Nanobody variants against a TadG-like protein

The target is the Flp pilus-assembly TadG-like N-terminal domain-containing protein from Nocardiopsis.

Target sequence: MVFVMVLAVVQVGLWAHAQHRAQTVASQALSAARAFDGSTFAAYERAEQAHDQLGGSVLRAMRVEADRNADQARVRVSGQAPSLLPGARVPVSSEVSGPVERLAP

Starting nanobody, numbered sequentially along the chain: QLQLVESGGGLVQPGGSLRLSCEASGFTYISETDYWYRQAPGKQRELVAFITPDDQRGYADSVKGRFTISRDNAKNTVYLQMNSLRPEDTAIYYCVTVVLVDGLYERYWGKGTPVTVSS

Computed backbone of the complex, before any changes:
Amino acid sequence: MVFVMVLAVVQVGLWAHAQHRAQTVASQALSAARAFDGSTFAAYERAEQAHDQLGGSVLRAMRVEADRNADQARVRVSGQAPSLLPGARVPVSSEVSGPVERLAP
Amino acid sequence: QLQLVESGGGLVQPGGSLRLSCEASGFTYISETDYWYRQAPGKQRELVAFITPDDQRGYADSVKGRFTISRDNAKNTVYLQMNSLRPEDTAIYYCVTVVLVDGLYERYWGKGTPVTVSS
């Protein structure tokens, strides 16, 4: 029972780290999507760059969804945390949104 | 297991056109987003274009107006039509797809197809 409890604690830690990474990548991508000259392409590009720079082993099988209209931008980043049990997959996701920036006169 | 096979690359003169194809095989294609990336020698890989499940498309500024991404779900194939090619478009082009597998998304990369634009 002790062995299983230790694995469970470590697995929660891996999940929490991957969840935080998804939030970080989503926030960075949202900044690109919100910019006055931003776009959904900029969000996708920034998410891929952040994922590569921060190390892809923490968050696996990353998927990005980004939307931008005249008023709002939204980014969702999802993927999988590493799993200590072979064959098990542990999903994570984070969604953030914010207003599109306007140029100050 | 899903396999991605790129084709359509090659040598072309500046101003020419190529159409890249990326065919997915192995099981039913249920894509969330498909991407084209490129990597020139000595440079970092860059995102070129994407297409979403609801047919939203985006392009890098350097290729906008010249490249068109499209998808044929019946053939499990993603295309990149490249027109007005320039020497700076020379790179290895990779397709990437995100698909739903056993209730979770998986990301697959092709092996790449070289494109050379020169006189």

Every structure and every effect on binding described here is a computed estimate, plausible but not measured.

What happens when the binder takes Y35W and Y105F together? The variant is expected to be a weaker binder than the starting design, which is the reference until a variant outranks it. In the reference, Y35 in CDR1 rests against target Y44, while Y105 in CDR3 lies along target R63 and hydrogen-bonds through its backbone to target Q80. The variant cannot be placed reliably on the target. The larger ring at 35, the missing hydroxyl at 105, or both could be responsible.

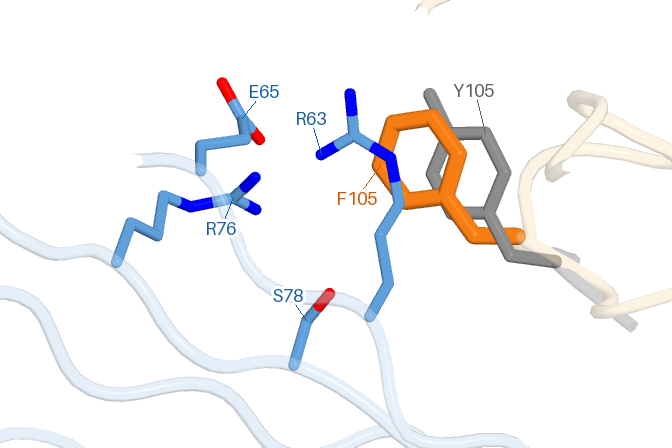
Y105F beside target R63, E65, R76 and S78, with the old side chain gray, the new one orange and target residues blue. Each close-up shows one of several predicted models, with close polar atoms joined by dashes; the text counts only contacts that most of the models share.

How does R107T fare on its own? The modelled interaction gets much weaker. Binder R107, in CDR3, forms a salt bridge with E48 on a target helix and a hydrogen bond to the backbone of target M62. Threonine is short and uncharged, so it probably cannot span those sites, and no dependable pose emerges.

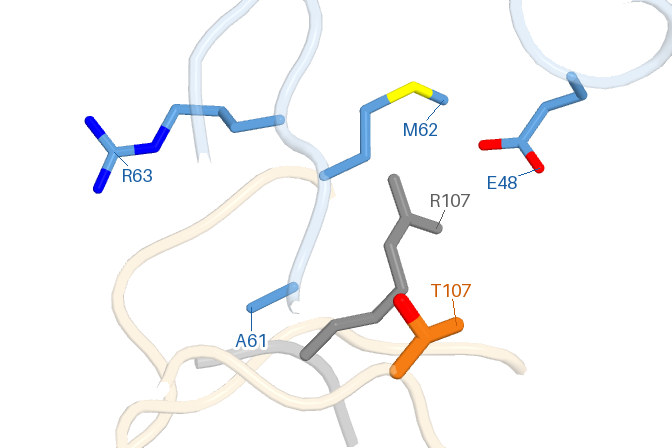
R107T with target E48, A61, M62 and R63.

What if R107Y is paired with L104I? The calculation strongly disfavors the pair and leaves the binder's position uncertain. In the reference, L104 in CDR3 sits against target R89 and P91. Isoleucine keeps its hydrophobic character with different branching, whereas tyrosine at 107 gives up the positive charge facing target E48. The lost charge is the likelier cause, though the edits are not separated.

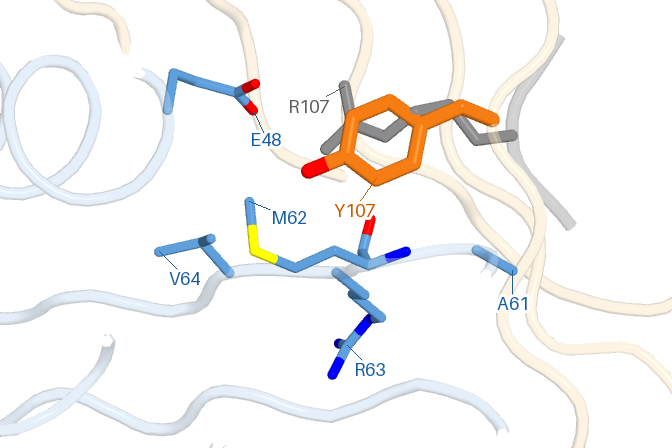
R107Y, overlaid on the reference pose, near target E48, M62 and R63.

Do L104G and R107I together change the prediction? Yes, by the model this variant is far less likely to bind. Glycine leaves no side chain to cover target R89 and P91, and isoleucine can offer neither charge to target E48 nor a side-chain hydrogen bond to M62. With no trustworthy structure for the variant, these losses are inferred from the chemistry.

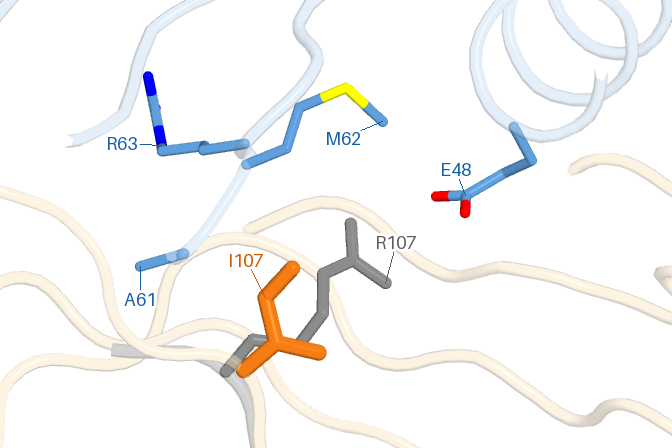
R107I, placed on the reference pose, among target E48, A61, M62 and R63.

What does a small polar residue do, as in R107S? It gives what is expected to be a much weaker binder, with no settled placement. Serine can donate a hydrogen bond, but lacks arginine's reach and its attraction to target E48. Together with R107T, this suggests that polarity alone is not enough here.

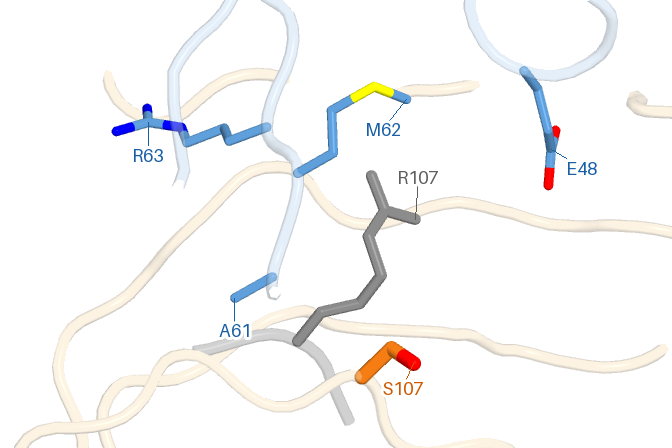
R107S and the neighboring target residues E48, A61, M62 and R63.

What comes of G58A in CDR2? The modelled interaction gets stronger, and this variant becomes the reference. Binder G58 only grazes F41 on the target helix, whereas alanine's methyl group packs against the ring. Covering more of that hydrophobic surface plausibly explains the gain. Elsewhere, binder L104 also picks up a backbone hydrogen bond to target R89.

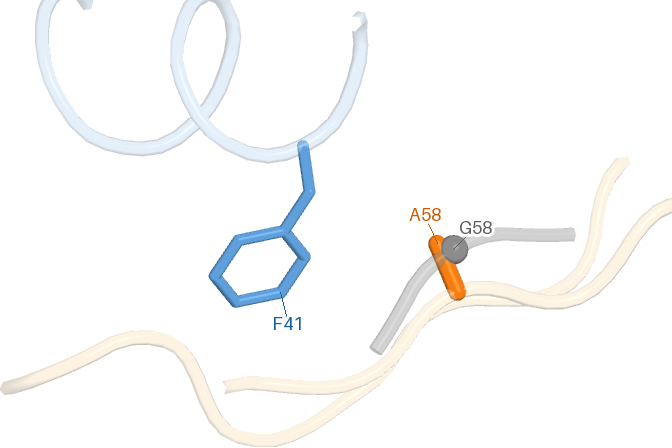
G58A next to target F41.

How do Y59V and V101W compare with this reference? The variant is less likely to bind, by the model, so neither edit is kept. Binder position 59, in CDR2, only brushes target F41 with either residue. In CDR3, V101 has a backbone hydrogen bond to target R89, while W101 makes no lasting target contact. Binder D102 gains a backbone hydrogen bond and a salt bridge to R89, which suggests a rearranged loop, but the new contacts apparently do not make up the difference.

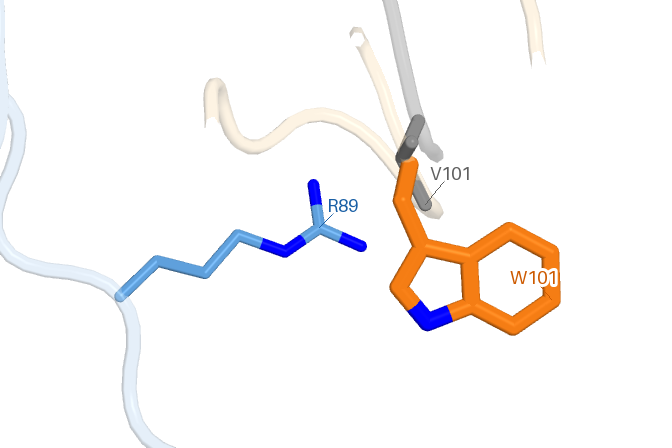
V101W shown with target R89.

What is the effect of Y105D? It is heavily disfavored by the calculation, which finds no convincing pose. An aspartate near the positive target R63 might seem attractive, but binder Y105 provides a broad ring for that arginine to lie against. A short carboxylate probably cannot replace this surface, and the backbone hydrogen bond to target Q80 may suffer too.

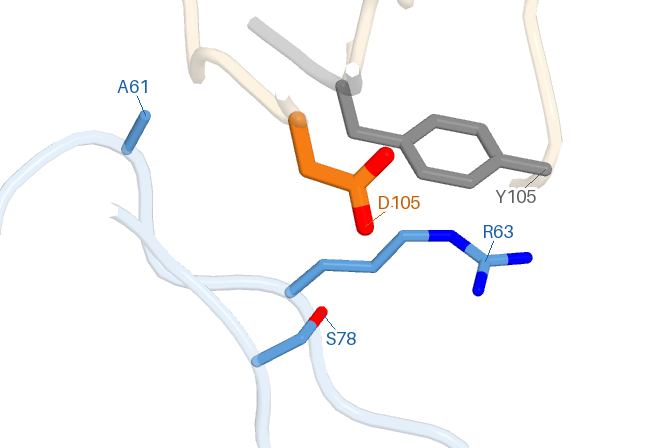
Y105D, superimposed on the reference pose, with target A61, R63 and S78.

How does CDR3 respond to V101Y with L104W? The modelled interaction weakens sharply. Both original residues make backbone hydrogen bonds to target R89, and L104 also nestles against target R89 and P91. Bulky aromatic rings may distort the loop shape those bonds need, though the variant's structure is too uncertain to show this.

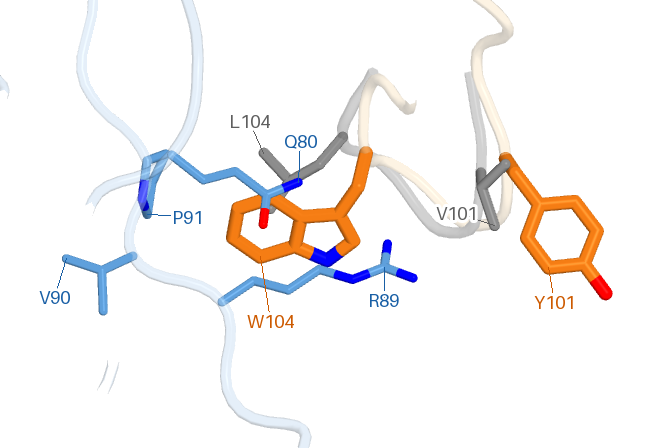
L104W and V101Y near target Q80, R89, V90 and P91.

What about Y59M combined with E106N? A far weaker binder is expected, and its placement is unresolved. Binder Y59 hardly meets target F41, but E106 in CDR3 hydrogen-bonds to target Q80 and lies against target R89 in a salt bridge. Asparagine is shorter and neutral, making the lost charge pair a reasonable suspect, without ruling out Y59M.

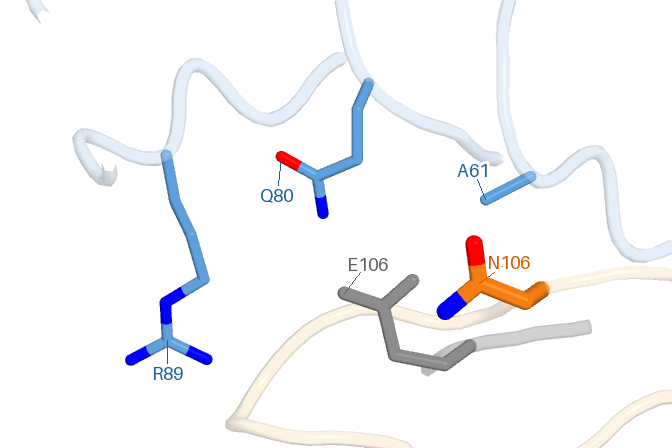
E106N with target A61, Q80 and R89.

Where does Y105F with R107A rank? The model rates it much less likely to bind than the reference and gives no reliable complex. Phenylalanine retains a ring that could meet target R63. Alanine, however, removes most of a side chain that pairs with target E48, rests on A61 and bonds to the M62 backbone. The result is in line with the single edits at 107.

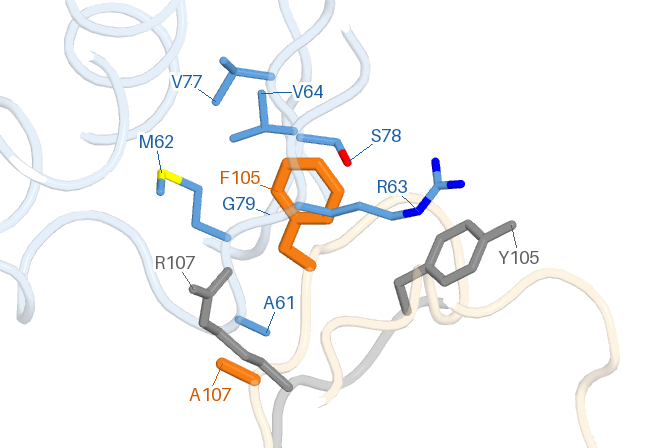
Y105F and R107A, laid over the reference pose, near target A61, M62, R63 and S78.

What follows from L104F and E106D? The calculation disfavors them by a wide margin, with no clear binding arrangement. Both edits preserve chemical class but change shape. Phenylalanine may fit target R89 and P91 less well than leucine, and the shorter aspartate may fall short of target Q80 and R89. Either edit could account for the loss.

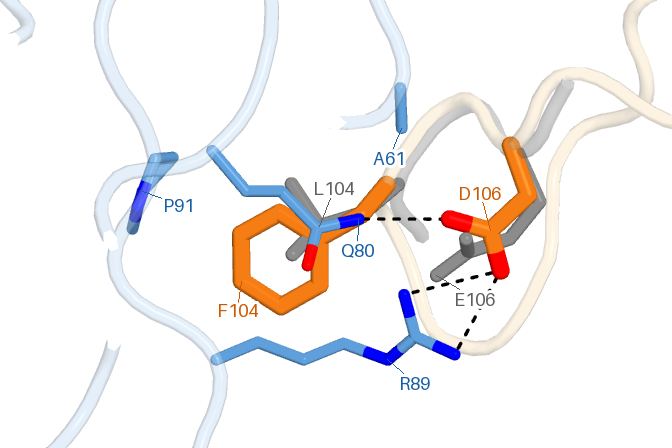
L104F and E106D beside target Q80, R89 and P91.

How do Y35M and Y59F affect the binder? Its modelled interaction becomes far weaker, and its pose is in doubt. Methionine replaces the ring that meets target Y44 with a flexible chain, while Y59F removes a hydroxyl from a residue that scarcely reaches target F41. Lost aromatic packing at 35 seems the more natural explanation, but it is not isolated.

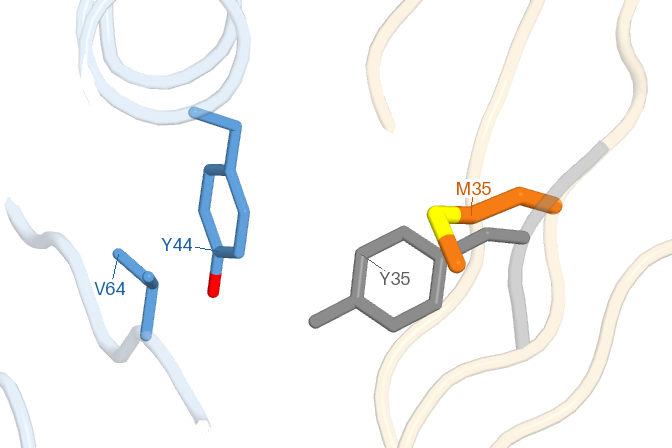
Y35M with target Y44 and V64.

What results from V98M and L104Q, both in CDR3? This variant is expected to bind much more weakly. Binder V98 contacts target R63, where the longer methionine might crowd the fit. Glutamine puts a polar amide where L104 offers a hydrophobic surface to target R89 and P91. No firm pose is available to distinguish these possibilities.

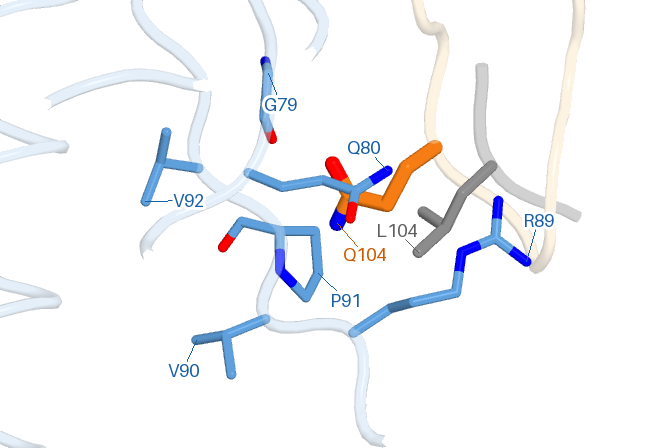
L104Q, set onto the reference pose, near target Q80, R89, V90 and P91.

What does F50A do in CDR2? It makes binding far less likely, by the model. In the reference, binder F50 packs with target F41 and Y44 in an aromatic cluster. Alanine probably leaves a hollow against the helix, and the binder no longer finds a definite position. As the sole edit, it points directly to the value of this side chain.

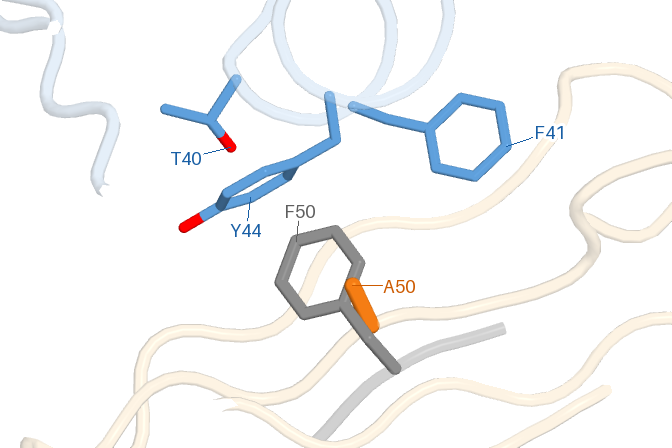
F50A facing target T40, F41 and Y44.

What happens when Q56E accompanies A58G? The calculation favors the pair, and both edits enter the reference. The contacts do not explain why. Binder Q56 in CDR2 has no consistent target contact, E56 sits near the like charge of target D67, and returning to glycine gives up the packing against target F41. Since alanine was preferred at 58 earlier, Q56E may supply the gain, but it is not tested alone.

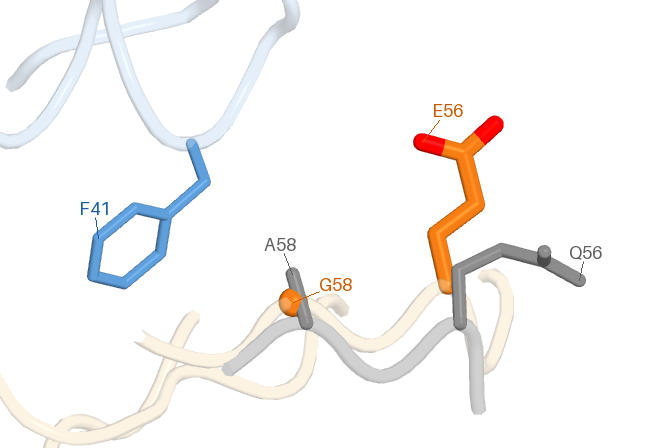
A58G and Q56E shown with target F41.

How does the pairing of E32D and P53Y turn out? The variant is expected to be a stronger binder and becomes the reference. In CDR1, D32 keeps the salt bridge that E32 makes with target R63, using a shorter side chain. Position 53 in CDR2 has no persistent target contact as either proline or tyrosine. A less mobile salt bridge or an altered loop shape might help, but the contacts leave the cause open.

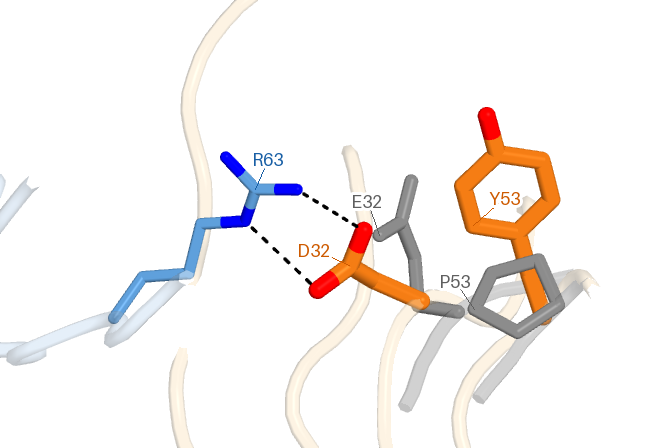
E32D and P53Y shown with target R63.

What do G58L and R107I do together? The modelled interaction gets much weaker, with no credible pose, and the reference stands. Isoleucine again removes the arginine that engages target E48, A61 and M62. Leucine at 58 might either cover or crowd target F41, but its effect cannot be separated from that loss.

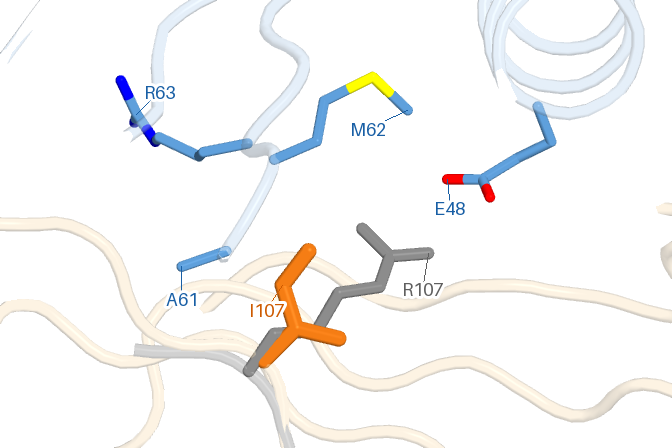
R107I, overlaid on the reference pose, beside target E48, A61, M62 and R63.

The best design overall carries E32D, P53Y and Q56E, with position 58 back at its original glycine. By the model, it is far more likely to bind than the starting design. In its confidently predicted interface, binder E56 hydrogen-bonds to target T40, which may offset its closeness to target D67.

Final sequence: QLQLVESGGGLVQPGGSLRLSCEASGFTYISDTDYWYRQAPGKQRELVAFITYDDERGYADSVKGRFTISRDNAKNTVYLQMNSLRPEDTAIYYCVTVVLVDGLYERYWGKGTPVTVSS

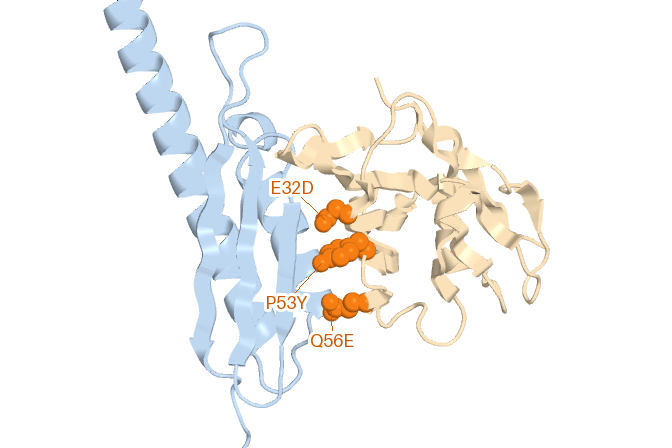
The whole final complex, with the target pale blue, the binder pale orange and the side chains that differ from the start as orange spheres.

What, then, does this target want from a binder? The predictions favor aromatic and hydrophobic side chains against its helix: binder F50 and framework L47 on target F41 and Y44, binder Y35 on Y44, and binder A60 on F41. They also favor matched charges, with binder R107 facing target E48, binder E106 facing target R89, and an acidic residue at 32 facing target R63. Framework Y37 adds a hydrogen bond to target E48. In CDR3, the favored design keeps V98 and Y105 against target R63, L104 against target R89 and P91, and backbone hydrogen bonds to target Q80 and R89.

The clearest things to avoid, from single edits, are trading R107 for a small neutral residue, stripping the ring from F50 and putting aspartate at 105. Paired edits suggest caution at 35, 101, 104 and 106, even with similar chemistry. The predicted gains come from edits in CDR1 and CDR2 that leave the aromatic cluster and the CDR3 sequence intact.